Q: The target is an SRPBCC family protein from Chloroflexota, possibly a single domain of it, and the binder is a nanobody.

Target: MATLSGTTLINKPVDMVFSFITNAENHKAWQPMLKEAKVTPPGPIGVGSTYIYTTEVMGRRIETKMQVSRFEQNCLWAFKTIGVPQPVETVYAFQPEANATRLTITMEVPAGAYPAAAEAMIKQQMQKSLEDQGKQLKSILEK

Starting design: DVQLVESGGGLVQPGGSLRLSCAASESFFKGYVMAWYRQGPGEQRELVAVINDKGETAYADSVKGRFTISRDNAKNMVYLLMSNLRPEDTAVYYCNRPPGFPWGQGTQVTVSS

Modelled complex:
């Protein structure tokens, strides 16, 4: 199992950054392909909470479910896509630095997930996407 | 809305050829590595070919030398030319950008003698 990660310094307090990122109502703000994002059951987020994402492809509504796998308030939020053969974990880690937050986003890459010849090209794209997501979150949160 | 439409599949005899097409919305396609995946009966979806925005390609060993991926950046299209098809190439073929989401309906390729 390999991992890819990107780190971004967001000049906002950790509780603000964490609450923004974990609140499903805010997810469309940095994930523009989403038509809807909601969480079940209602109430505080914790391990087992399920985010339900809806996207439309050619008028078809597609739901994807992400279940929280690890949770530490203001410190760590991790989830897996459920209902797929090889669920991988995505981890958001939050480290306070004075009045700022160091956000690290980490994705698992299962061994053998891609042909060896394609692996470098795909890892480069995934790394770029992690960095771009961090920059977008920084831009939104620091407004 | 995301556009992600695979086409060109069909029934073909072993040794035959097919050309698959994928139309994608610009925001999903432009600047990204695009890929073809396939899922055979009872199997997990597997990546078979990739192409980056500069035209560099890579292939799974099972299709190398028989399949050719290409793209048209002006039209936001990705293609898969499949030659010398074998029964084990029977699958639903999907295009996507790795790591893959959302998925289109795919296009069925059936290789049968």
């Amino acid at each position: 199992m390999a991992t890819l990660s990107g780190t971004t310094l967001i000049n906002k307090p950790v509780d603000m950054v964490f609450s923004f990122i974990t609140n499903a109502e805010n997810h469309k703000a940095w994930q523009p392909m989403l038509k809807e994002a909601k969480v079940t059951p209602p109430g505080p987020i914790g391990v087992g909470s399920t985010y339900i994402y809806t996207t439309e492809v050619m008028g078809r509504r597609i739901e994807t479910k992400m279940q929280v796998s690890r949770f530490e308030q203001n410190c760590l939020w991790a989830f897996k896509t459920i209902g797929v053969p090889q669920p991988v974990e995505t981890v958001y880690a939050f480290q306070p630095e004075a009045n700022a937050t160091r956000l690290t986003i980490t994705m698992e890459v299962p061994a053998g997930a891609y042909p060896a010849a394609a692996e470098a090209m795909i890892k480069q794209q995934m790394q770029k996407s992690l960095e771009d997501q961090g920059k977008q979150l920084k831009s939104i949160l620091e407004k | 809305d995301v556009q992600l439409v695979e086409s060109g599949g069909g029934l073909v005899q072993p040794g035959g050829s097919l050309r698959l097409s994928c139309a994608a919305s610009e925001s999903f396609f432009k600047g990204y590595v695009m890929a073809w995946y396939r899922q055979g009966p009872g199997e997990q979806r597997e990546l078979v070919a990739v192409i980056n925005d500069k035209g560099e390609t890579a292939y799974a060993d099972s299709v190398k030398g028989r399949f050719t991926i290409s793209r048209d950046n002006a039209k936001n299209m990705v293609y898969l030319l499949m030659s010398n098809l074998r029964p084990e190439d029977t699958a639903v073929y999907y295009c996507n950008r790795p790591p893959g989401f959302p998925w289109g309906q795919g296009t069925q390729v059936t290789v049968s003698s």

How does this design sit?

A: All structures and outcomes here are computed estimates, not measurements. Numbering is sequential along each chain, with no antibody scheme. The binder's CDR1 and CDR2 lie against a target helix carrying Met121, Ile122 and Gln125. CDR3 touches that helix and also reaches strand residues Thr55, Val57 and Thr64. The framework contributes too, including a salt bridge from binder Asp1 to target Lys35. This design is the first reference for comparison.

Q: Rate tryptophan in place of Asn52 and glycine in place of Thr57, both in the binder's CDR2.

A: Very harmful, most likely. Asn52 rests on target Met121 and Thr57 grazes it, but the variant finds no reliable pose. Crowding by tryptophan or a loop loosened by glycine could be responsible.

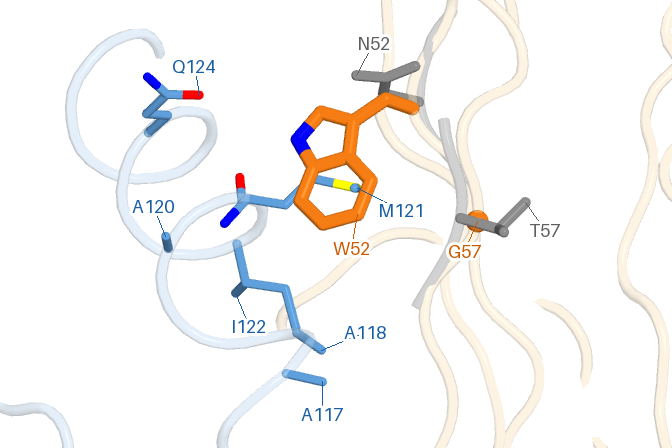
Tryptophan in place of Asn52 and glycine in place of Thr57, overlaid on the reference pose near target Met121, with old side chains gray, new ones orange and target residues blue. Each close-up shows one of several predicted models, with close polar atoms joined by dashes; the discussion ignores those that don't recur across predictions.

Q: Assess whether phenylalanine in place of Tyr32, in CDR1, and serine in place of Pro102, in CDR3, damage binding.

A: They do; predicted binding suffers badly. Phe32 keeps tyrosine's contact with target Gln125. Pro102 lies against target Thr55 and Val57, whereas small, polar serine only brushes Thr55, which may be the greater cost. The salt bridge also disappears.

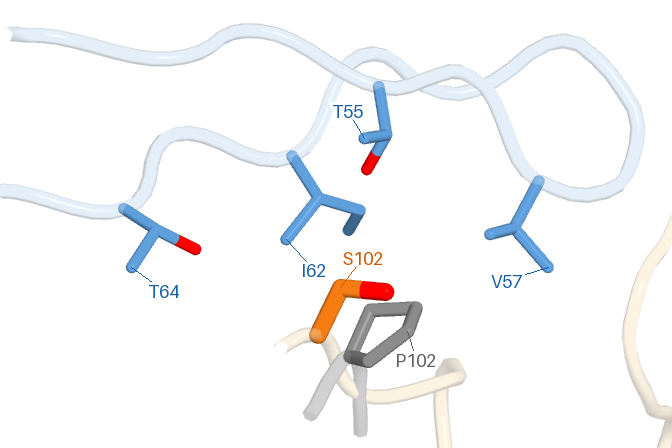
Serine in place of Pro102, near target Thr55 and Val57.

Q: How do tryptophan in place of Tyr32 and leucine in place of Pro102 alter recognition of the target?

A: Predicted recognition improves, and this becomes the reference. The larger ring of Trp32 extends along the target helix from Gln125 to Lys128, Ser129 and Asp132. Leu102 reaches a largely hydrophobic patch of target Met33, Leu34, Tyr53, Thr55 and Thr64. Either edit could drive the gain. The salt bridge goes, but binder Val2, Leu4 and Phe28 gain contacts with the target's Pro32–Met33 loop.

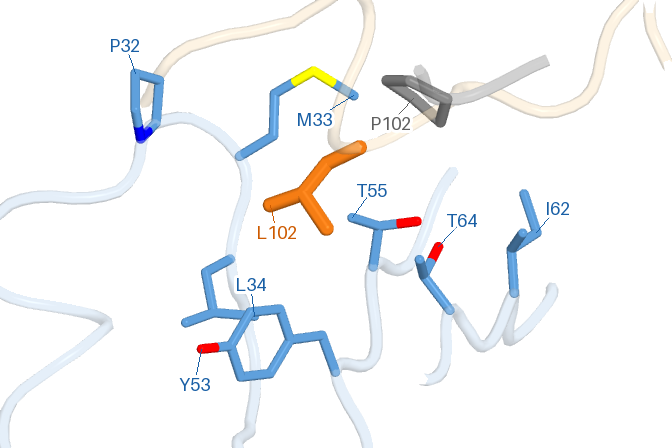
Leucine in place of Pro102, among target Met33, Leu34, Tyr53 and Thr55.

Q: Claim: aspartate in place of Glu56, in CDR2, with isoleucine in place of Pro99, in CDR3, beats the reference. Agree or disagree?

A: Disagree; it is predicted to bind worse. Either acid only skims target Met121. Ile99 keeps target Met126 but trades Met107 for Val88 and Tyr114. The pose shifts, the new loop contacts go, and binder Asp1 approaches the like-charged target Glu56.

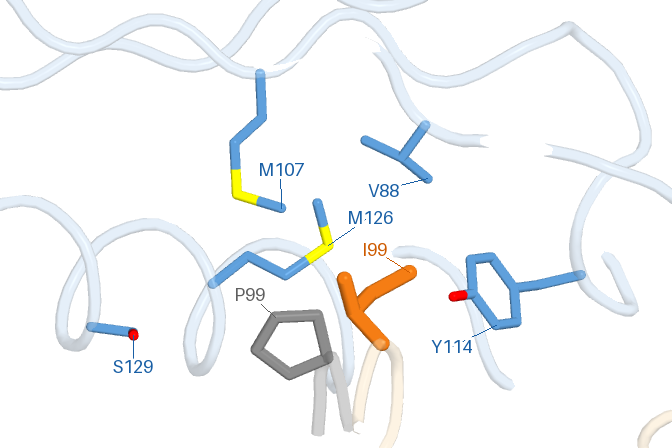
Isoleucine in place of Pro99, near target Val88, Met107, Tyr114 and Met126.

Q: How would you characterise the impact of isoleucine in place of Phe101 and proline in place of Leu102, both in CDR3?

A: The modelled bound state is destabilised. Phe101 nestles against target Gln31, Tyr53 and Met66, while isoleucine merely grazes Met33 and Thr64. Proline gives up target Leu34, Tyr53 and Thr64. Neither residue now holds Tyr53, plausibly costing hydrophobic burial.

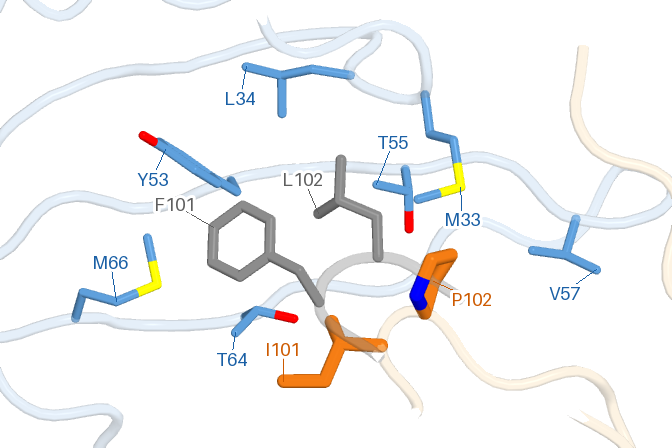
Isoleucine in place of Phe101 and proline in place of Leu102, near target Met33, Tyr53 and Met66.

Q: Rate valine in place of Asn52 and tyrosine in place of Phe101.

A: Very harmful, most likely. Val52 still meets target Met121, and Tyr101 keeps Tyr53 and Met66 while hydrogen bonding to Gln31. Yet the pose shifts, and binder Val2 and Leu4 leave the Pro32–Met33 loop. The local contacts don't reveal which edit is responsible.

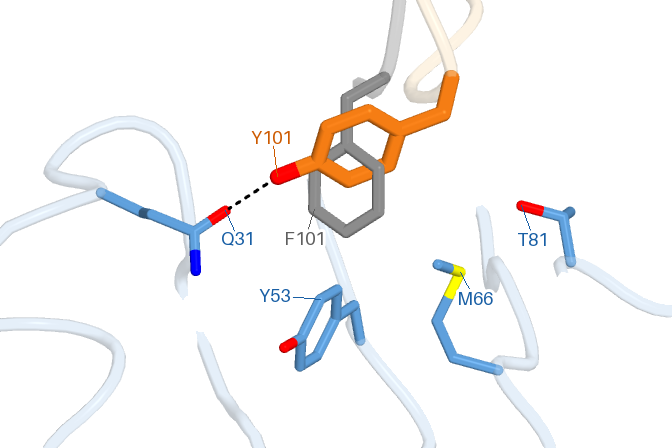
Tyrosine in place of Phe101, near target Gln31, Tyr53 and Met66.

Q: Assess whether tyrosine in place of Trp32 and phenylalanine in place of Pro99 damage binding.

A: They do; predicted binding suffers. Tyr32 retreats to target Gln125 alone. Phe99 spreads across a hydrophobic cluster including target Val88, Val109, Tyr114 and Ile122, but loses Met107. Neither that spread nor the returning salt bridge appears to offset the contacts lost on the helix and the Pro32–Met33 loop.

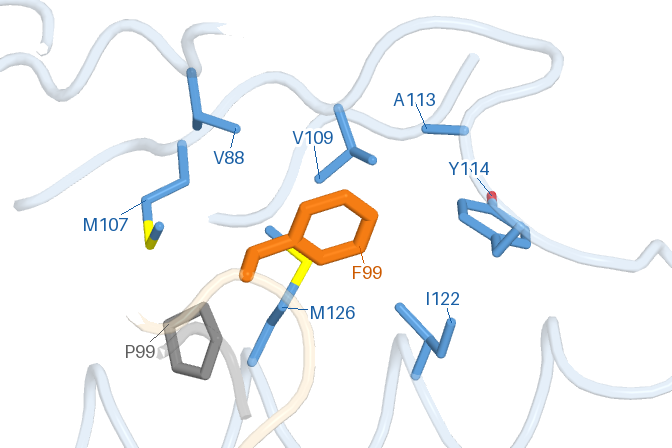
Phenylalanine in place of Pro99, among target Val88, Val109, Tyr114 and Ile122.

Q: How do glutamine in place of Arg97 and leucine in place of Pro98, both in CDR3, alter recognition?

A: Predicted recognition worsens sharply, with no dependable pose. Arg97 has only glancing contacts, but Pro98 sits on target Ile122 and makes a backbone hydrogen bond to Gln125. Proline's rigidity may hold that backbone in position.

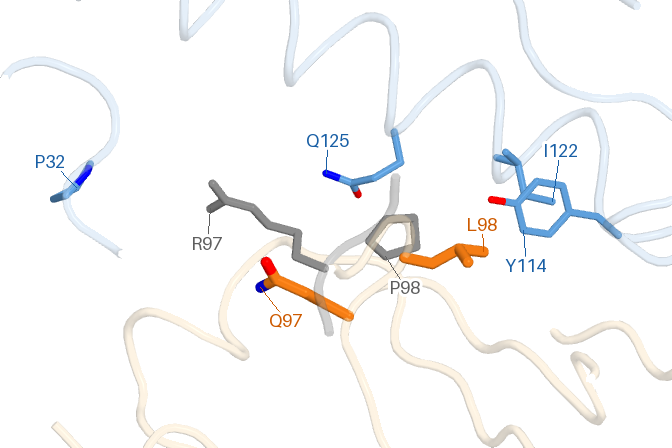
Glutamine in place of Arg97 and leucine in place of Pro98, near target Ile122 and Gln125.

Q: Claim: isoleucine in place of Ala58, in CDR2, with tryptophan in place of Pro98 makes a better binder. Agree or disagree?

A: Disagree; it is predicted to bind far worse, again without a settled pose. Ala58 lies against target Ala117 and Ala118, where room may be scarce. Losing Pro98 is equally suspect, though neither edit is isolated.

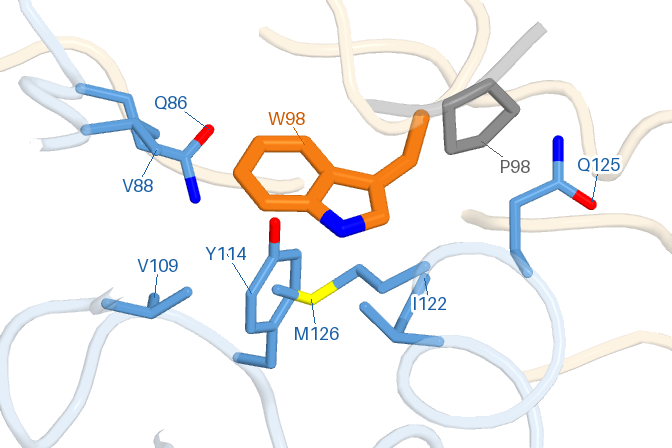
Tryptophan in place of Pro98, near target Tyr114, Ile122 and Gln125.

Q: What is the impact on the bound state of lysine in place of Arg97 and valine in place of Phe101?

A: It is greatly destabilised in the prediction. Lysine keeps the charge and a faint touch on target Gln125. Valine makes no lasting contact, probably being too short to reach target Tyr53 and Met66.

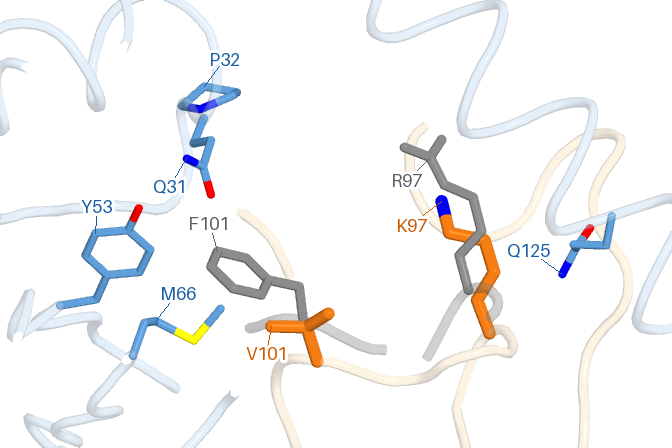
Lysine in place of Arg97 and valine in place of Phe101, near target Tyr53, Met66 and Gln125.

Q: Rate threonine in place of Asn52 and isoleucine in place of Leu102.

A: Very harmful, most likely. Thr52 stays on target Met121. Ile102 keeps target Met33 and Thr55 but misses Leu34, Tyr53 and Thr64. Isoleucine matches leucine in size but branches nearer the backbone, so shape may matter here.

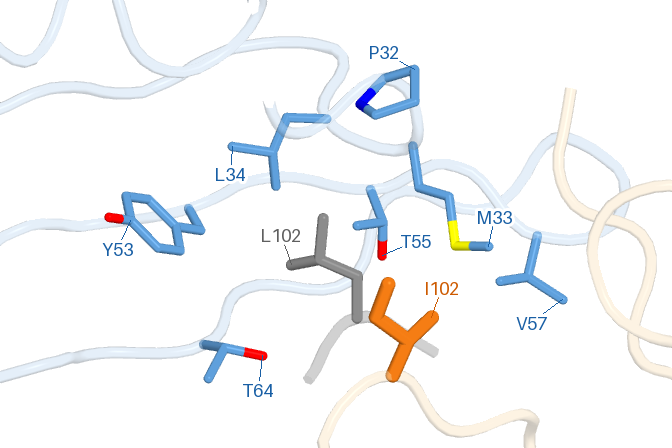
Isoleucine in place of Leu102, near target Met33, Leu34, Tyr53 and Thr55.

Q: Assess whether serine in place of Pro99 and asparagine in place of Leu102 damage binding.

A: They do; predicted binding suffers severely, and no convincing pose emerges. Both edits put polar groups where nonpolar side chains meet the target, Pro99 at Met107 and Met126, and Leu102 around Met33 and Leu34. Burying such groups is probably costly.

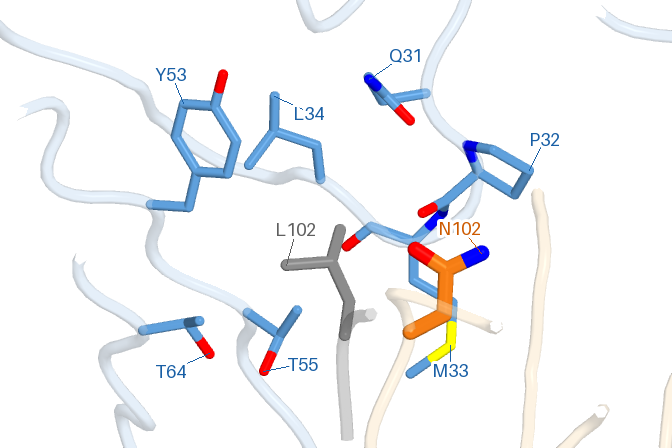
Asparagine in place of Leu102, overlaid on the reference pose near target Met33, Leu34 and Tyr53.

Q: How do tryptophan in place of Ile51, in CDR2, and valine in place of Pro99 alter recognition?

A: Predicted recognition worsens greatly. Trp51 loses isoleucine's slight touch on target Met121, and Val99 keeps Met126 but not Met107. CDR1 also loosens, losing the backbone hydrogen bond from binder Gly31 to target Lys128, perhaps through altered loop shapes.

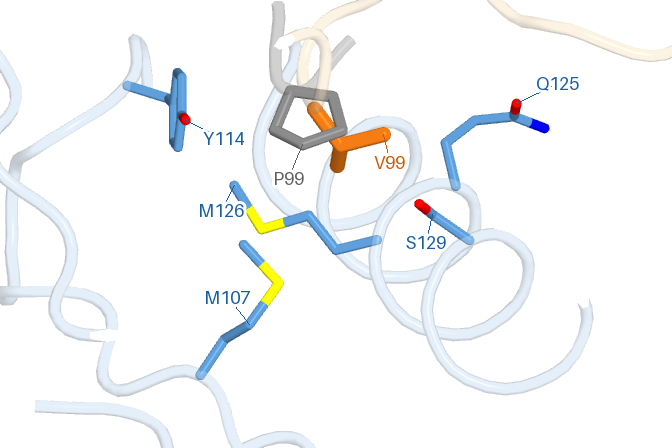
Valine in place of Pro99, near target Met107 and Met126.

Q: Claim: lysine in place of Phe28, in CDR1, with phenylalanine in place of Pro99 beats the reference. Agree or disagree?

A: Disagree; it is predicted to bind much worse. Phe28 covers target Pro32 and Met33, a nonpolar surface that charged lysine fails to hold. Phe99 again reaches the cluster around target Tyr114, so a broader footprint there does not ensure a gain.

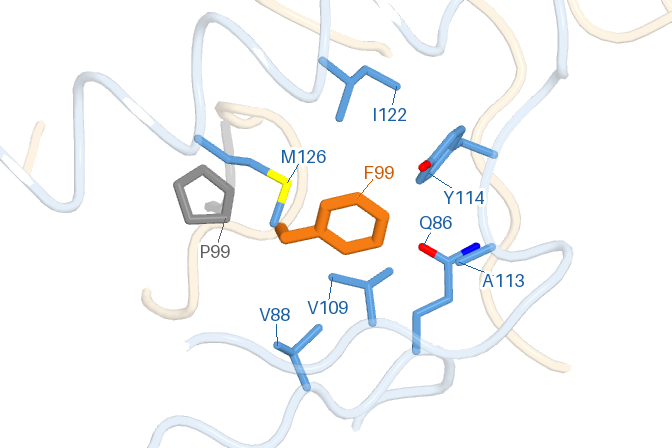
Phenylalanine in place of Pro99, near target Val109, Tyr114 and Met126.

Q: How would you characterise lysine in place of Ile51 together with glycine in place of Phe101?

A: The modelled bound state is strongly destabilised. Neither new residue keeps a stable contact. Glycine has no side chain for target Tyr53 and Met66, and lysine may disturb the binder's own packing, since position 51 usually faces inward.

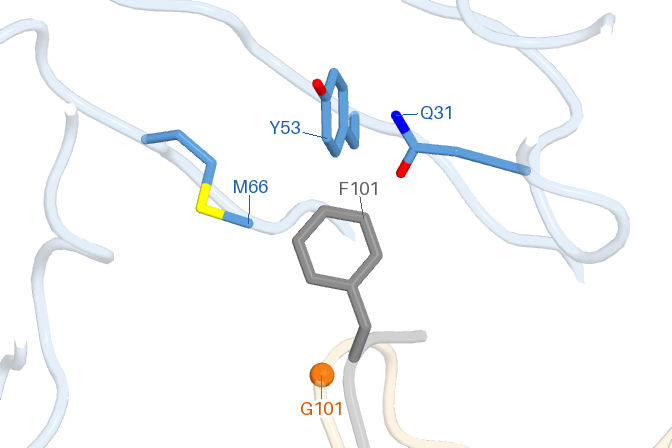
Glycine in place of Phe101, near target Gln31, Tyr53 and Met66.

Q: Rate valine in place of Ala58 and valine in place of Leu102.

A: Very harmful, most likely. Val58 retains target Ala117 and Ala118. Val102, like isoleucine, reaches only target Met33 and Thr55, suggesting again that early branching fits this patch poorly.

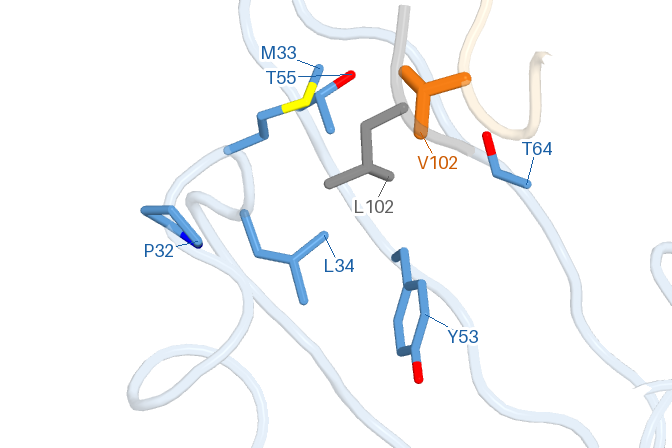
Valine in place of Leu102, near target Met33, Leu34, Tyr53 and Thr55.

Q: Assess whether leucine in place of Phe28 and leucine in place of Phe101 damage binding.

A: They don't; predicted binding improves, making this the reference. Leu28 keeps target Pro32 and Met33, and Leu101 keeps Tyr53 and Met66 while releasing Gln31. Aromatic rings seem unnecessary at both sites, though the contacts don't explain the gain.

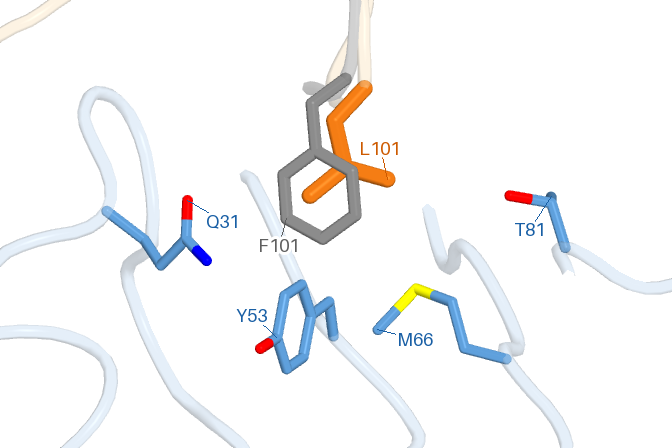
Leucine in place of Phe101, near target Tyr53 and Met66.

Q: How do alanine in place of Val50 and lysine in place of Tyr59, both in CDR2, alter recognition?

A: Predicted recognition improves, and both edits are kept. Val50 presses on target Ala118, Met121 and Ile122, whereas alanine only brushes the last two. Lys59, like tyrosine, skims target Pro115 and Ala117. Relief of crowding is conceivable, but the contacts offer no clear cause.

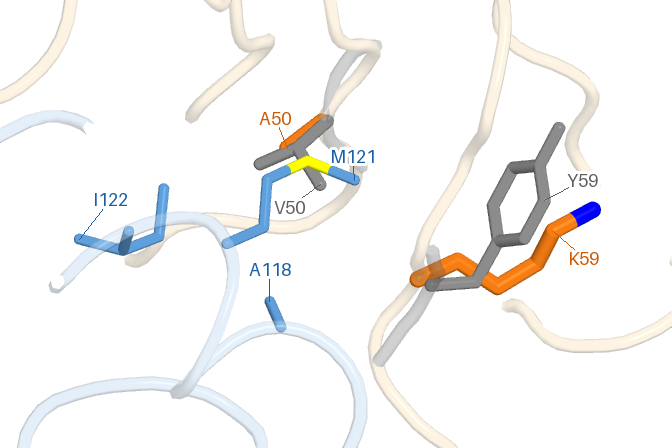
Alanine in place of Val50 and lysine in place of Tyr59, near target Ala118, Met121 and Ile122.

Q: Which design is best overall?

A: That last one, predicted to bind far better than the start, with a confidently modelled interface. It carries Leu28, Trp32, Ala50, Lys59, Leu101 and Leu102.

Final design: DVQLVESGGGLVQPGGSLRLSCAASESLFKGWVMAWYRQGPGEQRELVAAINDKGETAKADSVKGRFTISRDNAKNMVYLLMSNLRPEDTAVYYCNRPPGLLWGQGTQVTVSS

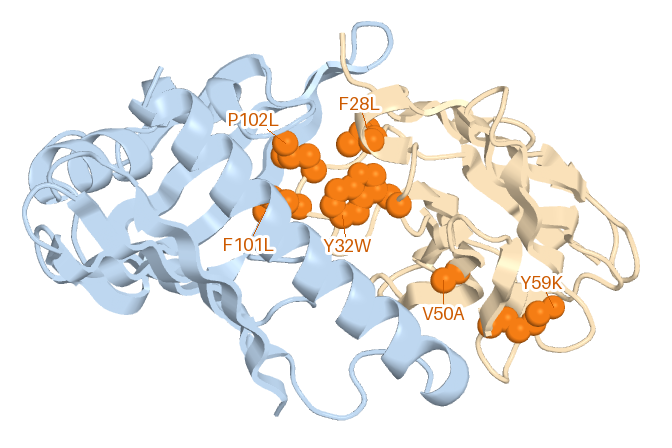
The whole final complex, target pale blue and binder pale orange, with side chains that differ from the start as orange spheres.

Q: What does this target want from a binder?

A: The predictions favor a largely hydrophobic, well-fitted surface. Along the target helix, they favor broad tryptophan at binder position 32, backbone hydrogen bonds from Gly31, Val33 and Pro98, and small alanines at 50 and 58. They favor keeping Asn52 on target Met121, and prolines at 98 and 99 against target Ile122, Met107 and Met126.

On the target's strands and neighbouring loop, leucine suits binder position 101, against Tyr53 and Met66, and position 102, against Met33, Leu34, Tyr53 and Thr55. Binder Val2, Leu4 and Leu28 cover the Pro32–Met33 loop, contacts that many weaker designs lose, while the Asp1 salt bridge appears dispensable.

The predictions argue against short, early-branching or polar side chains at 101 and 102, lysine at 28, and replacing either proline. Because the edits come in pairs, each of these preferences remains an inference.